# Designing a minibinder against a hemerythrin-like protein

A phenylalanine offers its flat, water-avoiding ring from one helix of the target, near a second helix that mixes histidines with aliphatic and charged side chains. The target is a hemerythrin-like domain-containing protein from Tremellomycetes, possibly a single domain of it, and the binder is a helical miniprotein of 67 residues. All structures here are models, so every effect on binding is a prediction rather than a measurement.

Target sequence: MSSWDFRKWNKLADGMAQFHAKFEWEFNHVYDLAEGGWKAKGMSFARFIREAEQVSHHLDLHHRIEEAYIFPMLAKKLPQFKAGGKGSDAHVAMHRAIHDGLERYDAVLAKAKRDPDGFDGAELRAVMDSFRGVLFHHLDEEVKDLGAESVIAAGFTLDELARFPL

Starting binder: SLRRRVEELLRAAGIPPDTPRRAEFFQYAVDTIEALALREPSPEAAERLARRQARVFRRIYPGYLGQ

Here is the predicted structure of the unmutated complex.
Amino acid sequence: MSSWDFRKWNKLADGMAQFHAKFEWEFNHVYDLAEGGWKAKGMSFARFIREAEQVSHHLDLHHRIEEAYIFPMLAKKLPQFKAGGKGSDAHVAMHRAIHDGLERYDAVLAKAKRDPDGFDGAELRAVMDSFRGVLFHHLDEEVKDLGAESVIAAGFTLDELARFPL
Amino acid sequence: SLRRRVEELLRAAGIPPDTPRRAEFFQYAVDTIEALALREPSPEAAERLARRQARVFRRIYPGYLGQ
Repeated sequence: MSSWDFRKWNKLADGMAQFHAKFEWEFNHVYDLAEGGWKAKGMSFARFIREAEQVSHHLDLHHRIEEAYIFPMLAKKLPQFKAGGKGSDAHVAMHRAIHDGLERYDAVLAKAKRDPDGFDGAELRAVMDSFRGVLFHHLDEEVKDLGAESVIAAGFTLDELARFPL
Repeated sequence: SLRRRVEELLRAAGIPPDTPRRAEFFQYAVDTIEALALREPSPEAAERLARRQARVFRRIYPGYLGQ
């Protein structure tokens, strides 16, 4: 298979990997700043909180878009994208676990906004640690499942791949 | 600036940030496209990517905000 042909077959994975790199950077950026790092860099608390809130907002919206428009098309031939999936390999179930973690994350941020002097960066990191594993696993597995080998084995055609908004 | 250019492309594509829900979608699209375009090797490649991605968001916008 030529490198040109491989890029056509790998289109979905390549597109998704770009989004995932942004989410990973945002998560790690906030994690690194949480325990005094934002202050040490001269960042205002308000700026830090806005950046932290973006992690949650971006993931939540991205997952909602995927479940509405991307996963249904994939689920026709890749059962791990089926709506209502509950197994450890089901991407919708991974989204639910990540969302539960983001609810706890958002609660820490909301508390910090009401009482900035009481902000506890270690508490924020502990919450982030509680869902980091499922988040990064999901991001990696989704890209793998969208890869050329996977979509070819599933029986997708290049015409079908071209119809994805990715 | 790249961010301002991305905002122009999204508005031209028909994604108006004129309600709280639409503004949320618009801001996500701006943040995402900017992050992607910054990784391109040239300003020309960044512009091409930004135009393509604005069309991607436009295709999903009515379905997301039409509920």

Each candidate mutates the baseline, the best design so far, and is compared with it. Mutations always refer to the binder. At the outset, the calculation cannot place the binder on the target with confidence.

## Binder helices 2 and 3

Arg59Trp, in helix 3, ranks worse than the starting design and is dropped. A flexible, positive hydrogen-bond donor gives way to a large aromatic ring. Neither version docks reliably, so no particular contact can be blamed.

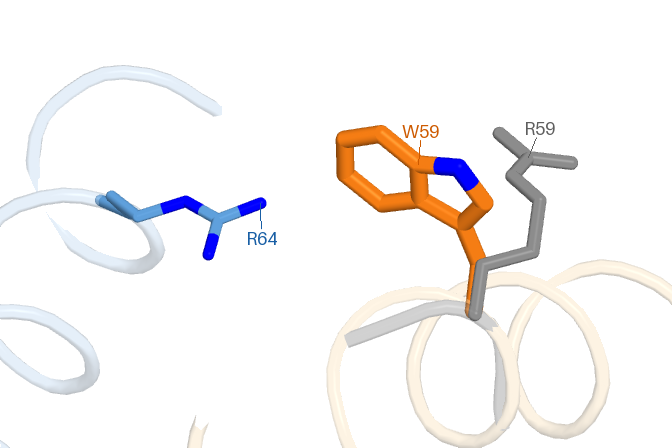
Arg59Trp near target Arg64, with the old side chain gray, the new one orange and target residues blue, as in all close-ups. In every panel, a dashed line is a polar contact in that particular model; some don't hold up in repeat predictions, and the text doesn't count them.

Phe25Lys + Tyr28Leu + Arg39Val is disfavored by the calculation. Helix 2 loses two aromatic rings and has a positive charge relocated, while the binder's placement stays uncertain. The three effects cannot be separated, and the baseline stands.

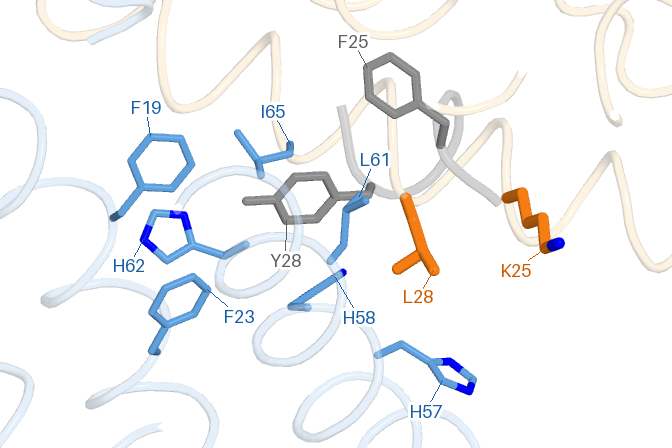
Tyr28Leu and Phe25Lys with target Phe19, His58, Leu61, His62 and Ile65.

With Tyr64Ser, predicted affinity is lower. Serine keeps a hydroxyl in helix 3 but gives up the ring that could bury nonpolar surface. That explanation is tentative without a dependable model of the complex. Tyrosine stays.

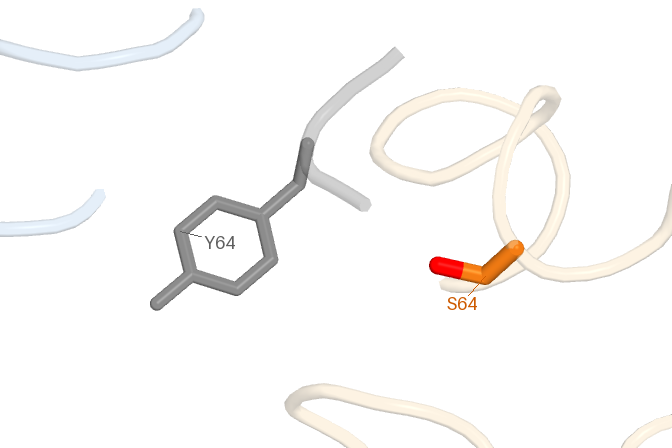
Tyr64Ser, with no target residue close enough to draw.

Val56Phe ranks worse and is set aside. The added hydrophobic bulk on helix 3 does not settle the binder onto the target, and there are no trustworthy contacts to interpret.

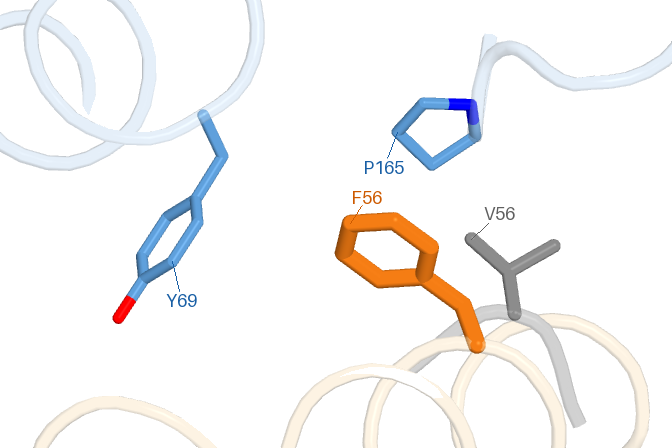
Val56Phe with target Tyr69 and Pro165.

Leu36Trp is favored by the calculation and becomes the baseline. The binder now has a well-defined position, with this helix 2 tryptophan lying against target Gln18 and Phe19 and hydrogen bonding to the Gln18 backbone. An indole offers both a broad nonpolar face and an NH donor, whereas leucine's side chain is smaller and cannot hydrogen bond. That combination plausibly anchors the helix.

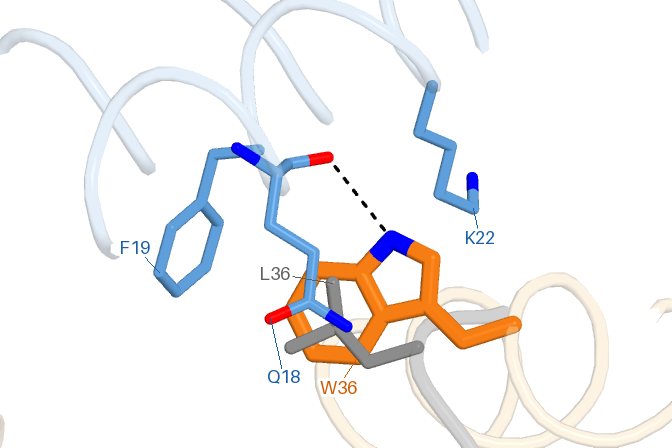
Leu36Trp with target Gln18, Phe19 and Lys22.

Ala54Val, in helix 3, ranks better and is carried forward alongside Trp36. Neither alanine nor valine makes lasting contact with the target, and binder Ile60 even loses its contact with target Phe19. The contacts do not explain the gain, although valine may adjust the binder's internal packing.

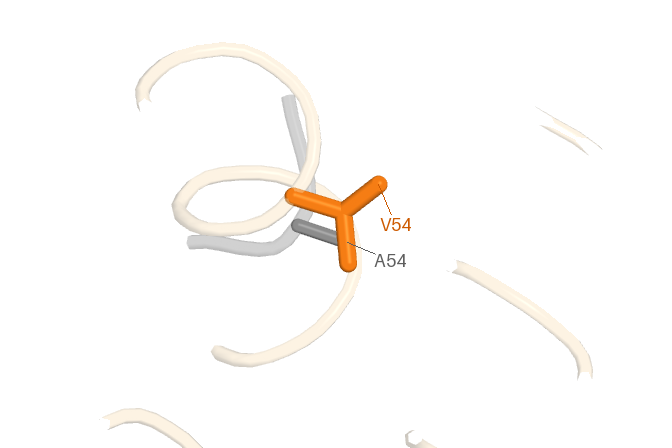
Ala54Val, with no target residue within drawing range.

## Binder position 64

Tyr64Trp is computed to be strongly unfavorable. In the baseline, this tyrosine rests on target Leu61 and Ile65, and its backbone forms a hydrogen bond with target Tyr69. With tryptophan, the binder can no longer be placed reliably. The larger ring may not fit the space, so the mutation is discarded.

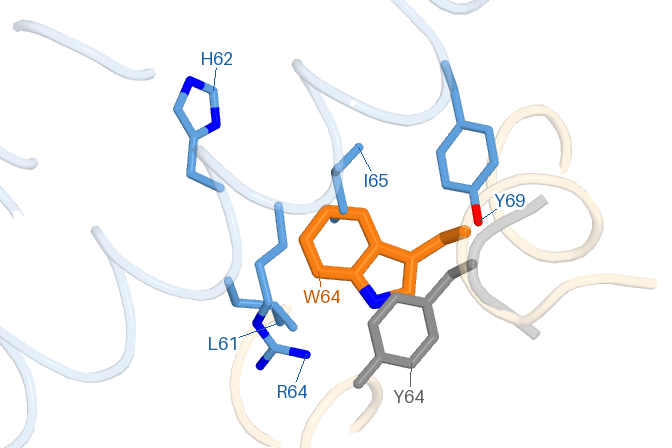
Tyr64Trp with target Leu61, Ile65 and Tyr69.

Tyr64Asp ranks worse than the baseline. The binder adopts a different orientation, in which the aspartate has no persistent partner on the target. A short, charged side chain is probably a poor substitute for a ring covering target Leu61 and Ile65, since burying a carboxylate strips away its water with little in return.

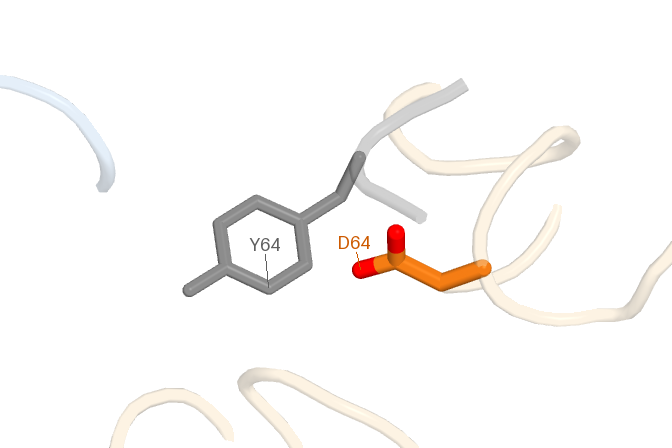
Tyr64Asp, with no target residue near enough to show.

For Tyr64Phe, predicted affinity is lower. The ring still meets target Leu61 and Ile65, but the backbone hydrogen bond to target Tyr69 disappears. Since that bond uses the binder's main chain, removing the hydroxyl presumably acts indirectly, perhaps by changing how the residue sits. Tyrosine is retained, having outranked smaller, larger and nearly identical replacements.

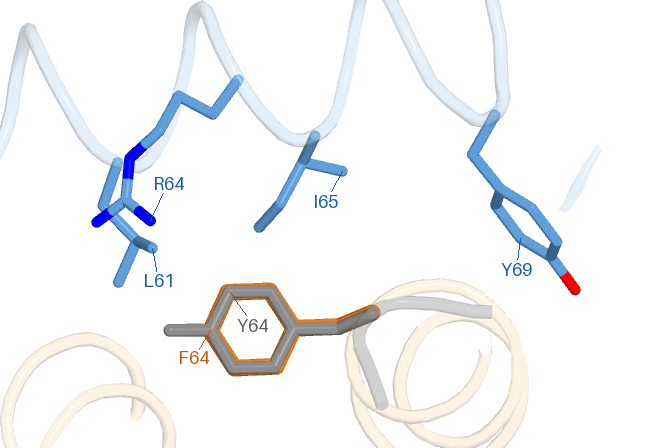
Tyr64Phe with target Leu61, Arg64, Ile65 and Tyr69.

## Binder helix 3, helix 1 and the loops

Phe57Ala ranks far worse and is not kept. The original helix 3 ring presses against target Phe19, and with only a methyl group in its place the binding arrangement becomes uncertain. Phe57 probably helps enclose the target's ring, and it may support the binder's own core as well.

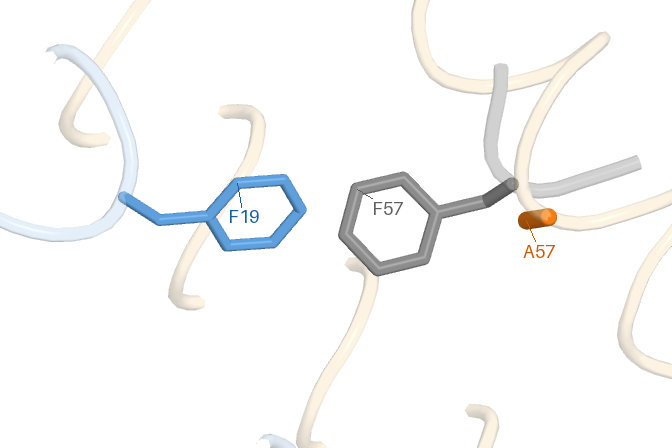
Phe57Ala with target Phe19.

Leu10Ala + Pro17Arg + Glu40Lys is strongly disfavored by the calculation. None of the original residues, the leucine in helix 1 or the other two in loops, holds a stable contact with the target, yet the variant fails to dock convincingly. The cause may lie in the fold or the added positive charge, and no single mutation can be blamed. All three are dropped.

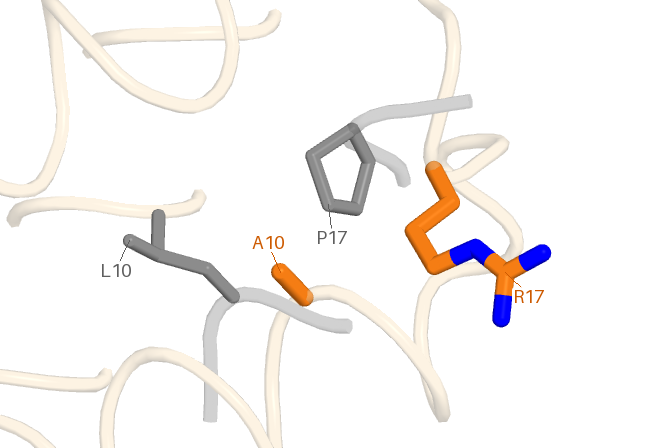
Leu10Ala and Pro17Arg, with no target residue close enough to appear.

## Helix 2 and the target histidines

Tyr28Val gives a much lower predicted affinity. In the baseline, this tyrosine nestles among target Phe19, His58, Leu61, His62 and Ile65, and hydrogen bonds to His62. Its ring suits the nonpolar lining, while its hydroxyl suits the histidine. Valine is short and has no polar tip, which likely explains why the complex is no longer well defined.

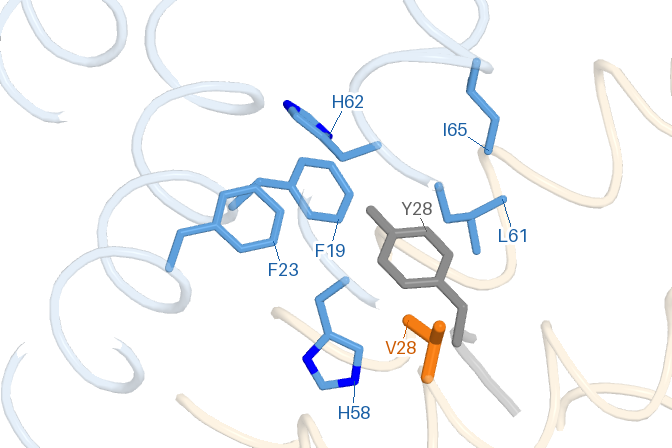
Tyr28Val with target Phe19, His58, Leu61, His62 and Ile65.

Tyr28Leu, this time alone, ranks far worse. Leucine reaches farther than valine, but the binder again lacks a reliable position. Hydrophobicity by itself appears insufficient: the pocket seems to need the flat ring, the bond to target His62, or both. Tyr28 remains.

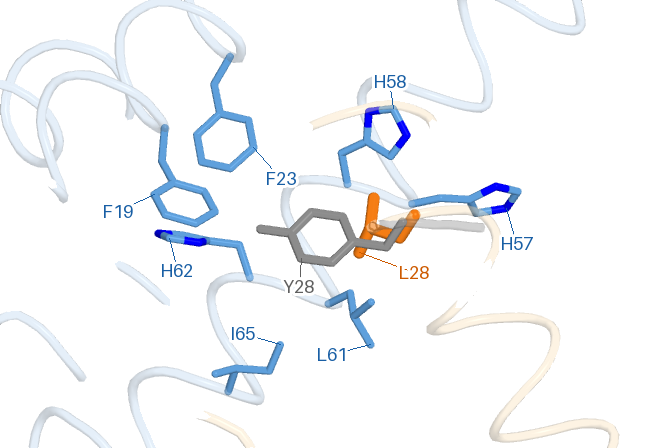
Tyr28Leu with target Phe19, Phe23, His58, His62 and Ile65.

Asp31Gln is computed to be highly unfavorable. The aspartate, one helical turn from binder Tyr28, lies against target His58 and hydrogen bonds to it. Glutamine can also form hydrogen bonds, but it is longer and neutral, and the predicted complex becomes uncertain. A short carboxylate probably matches this histidine better, so Asp31 is kept.

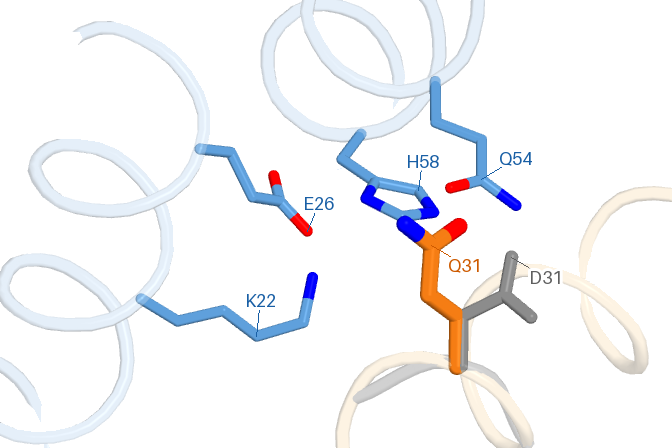
Asp31Gln with target Lys22, Glu26, Gln54 and His58.

Tyr28Phe + Ile60Phe + Gly63Ala ranks much worse and leaves no dependable docked model. The mutations remove the hydroxyl available to target His62, enlarge a helix 3 side chain seated on target Ile65 and Pro165, and add a methyl where the binder backbone bonds to target Tyr69. Any of these could be responsible, and none is adopted.

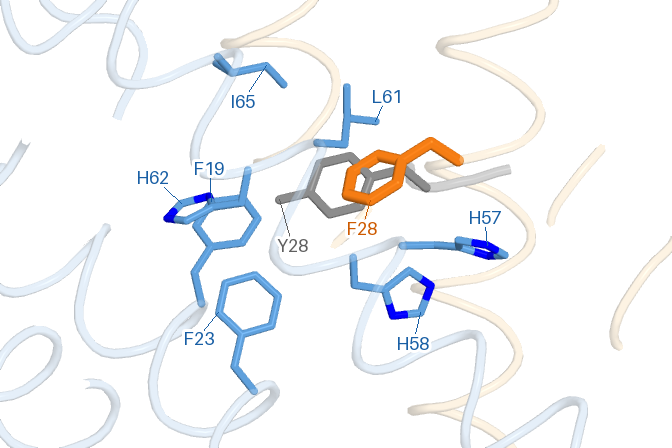
Tyr28Phe with target Phe19, His58, Leu61, His62 and Ile65.

## The margins of the interface

Ala35Gly + Glu44Ala + Pro62Arg is strongly favored by the calculation, and all three mutations enter the baseline. In helix 2, Ala35 rests against target Lys22, whereas glycine only grazes it, and binder Thr32 also loses contact with that lysine. Positions 44 and 62, in helix 3, have no lasting target partner before or after. Binder Tyr64 gains contact with target Ala68, while the backbone hydrogen bonds from binder Gly63 and Tyr64 to target Tyr69 vanish.

These changes do not readily explain so large a gain. Removing the methyl could let helix 2 settle differently, or replacing proline could relax helix 3, but the credit belongs to the set. The bonds to Tyr69 appear dispensable in this setting.

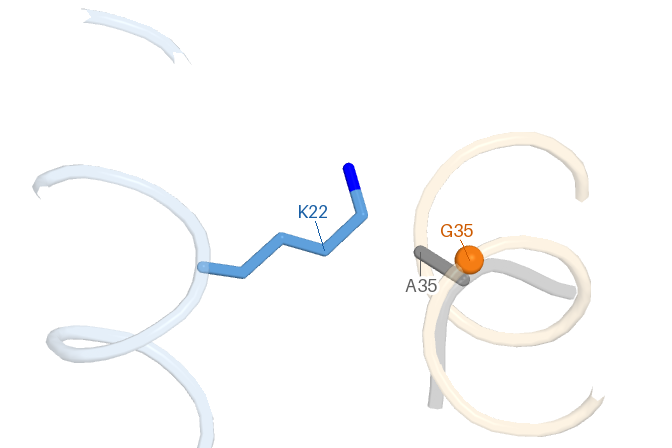
Ala35Gly with target Lys22.

With Glu24Val, predicted affinity is far lower. This helix 2 glutamate forms a salt bridge with target Arg64 and leans on target Leu61, despite the like charge of target Asp60 nearby. Valine removes that unfavorable pairing, yet the binder's placement becomes unreliable. The position may need a polar group able to engage the target, and the baseline is unchanged.

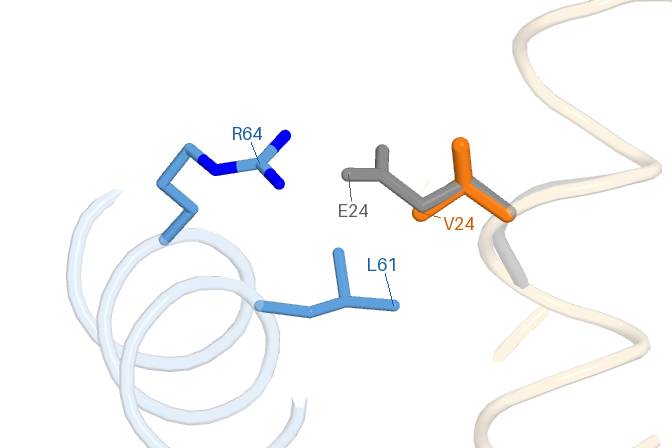
Glu24Val with target Leu61 and Arg64.

Glu24Asp + Phe25Tyr + Val56Ile ranks about the same as the baseline and is not carried forward. The shorter acid gives up the contacts with target Arg64 and Leu61, no longer sits close to Asp60, and hydrogen bonds to target His57, which binder Gln27 now also touches. Position 25 still rests on target Ile65, and position 56 still only brushes target Pro165. Unless the other mutations are compensating, this suggests that an acid at position 24 can serve with either polar partner.

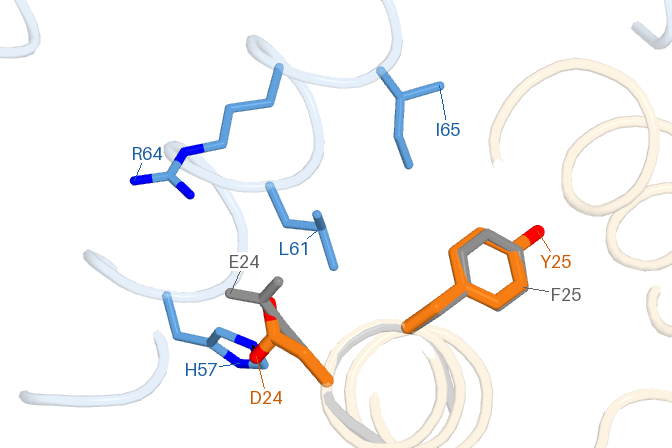
Glu24Asp and Phe25Tyr with target His57, Leu61, Arg64 and Ile65.

Tyr28Phe + Trp36Tyr + Gly63Arg is heavily disfavored by the calculation and is discarded. The binder shifts across the target. Phe28 keeps target Phe19 and Ile65 and picks up Ile70, but loses His58, Leu61 and His62. Tyr36 leaves target Gln18 and Phe19 for Gly15 and Leu166, hydrogen bonding to the Leu166 backbone. Arg63 finds no regular partner, where glycine lightly touched target Tyr69.

Binder Ile60 gains contact with Tyr69, but binder Phe25 loses Ile65 and binder Asp31 loses its bond to His58. Altering two likely anchors together may let the binder slide, although their individual effects are unresolved.

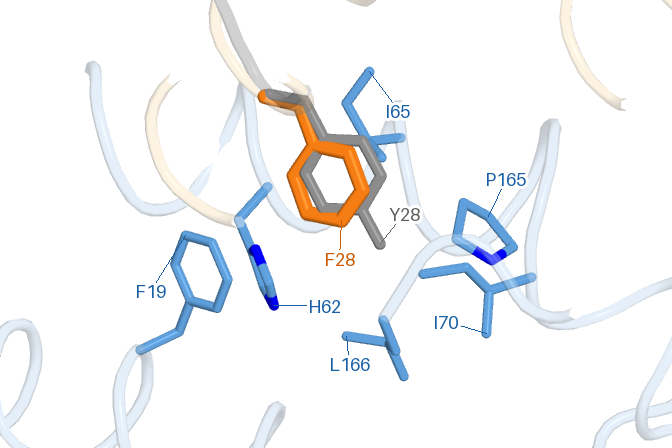
Tyr28Phe with target Phe19, His62, Ile65, Ile70, Pro165 and Leu166.

## What this target asks of a binder

The best design carries Ala35Gly + Leu36Trp + Glu44Ala + Ala54Val + Pro62Arg. It ranks far better than the start, and its interface is predicted with confidence.

Final binder: SLRRRVEELLRAAGIPPDTPRRAEFFQYAVDTIEGWALREPSPAAAERLARRQVRVFRRIYRGYLGQ

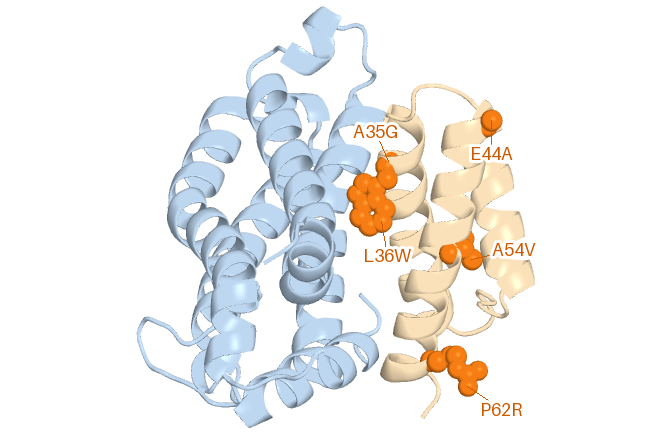
The final complex, with the target pale blue, the binder pale orange and side chains that differ from the start as orange spheres.

The predictions favor aromatic side chains around target Phe19: binder Trp36, which also bonds to the target Gln18 backbone, Phe57, and Tyr28, which reaches target His62. Binder Thr32 adds to this cover. Over the patch formed by target Leu61 and Ile65, they prefer tyrosine at binder position 64, with binder Phe25 and Ile60 also resting on Ile65.

The polar margins appear to want acids: aspartate at binder position 31 for target His58, and glutamate or possibly aspartate at 24, for target Arg64 or His57 respectively. In the final model, binder Arg59 also lies against target Pro165 and bonds to the backbone of target Ala162 and Phe164, a role suited to a long hydrogen-bond donor.

The calculations argue against aliphatic replacements for Tyr28, shrinking Phe57, exchanging Tyr64 even for another aromatic, and putting valine at 24 or glutamine at 31. They also favor attention to residues outside the contact surface, since changes there can move predicted affinity in either direction.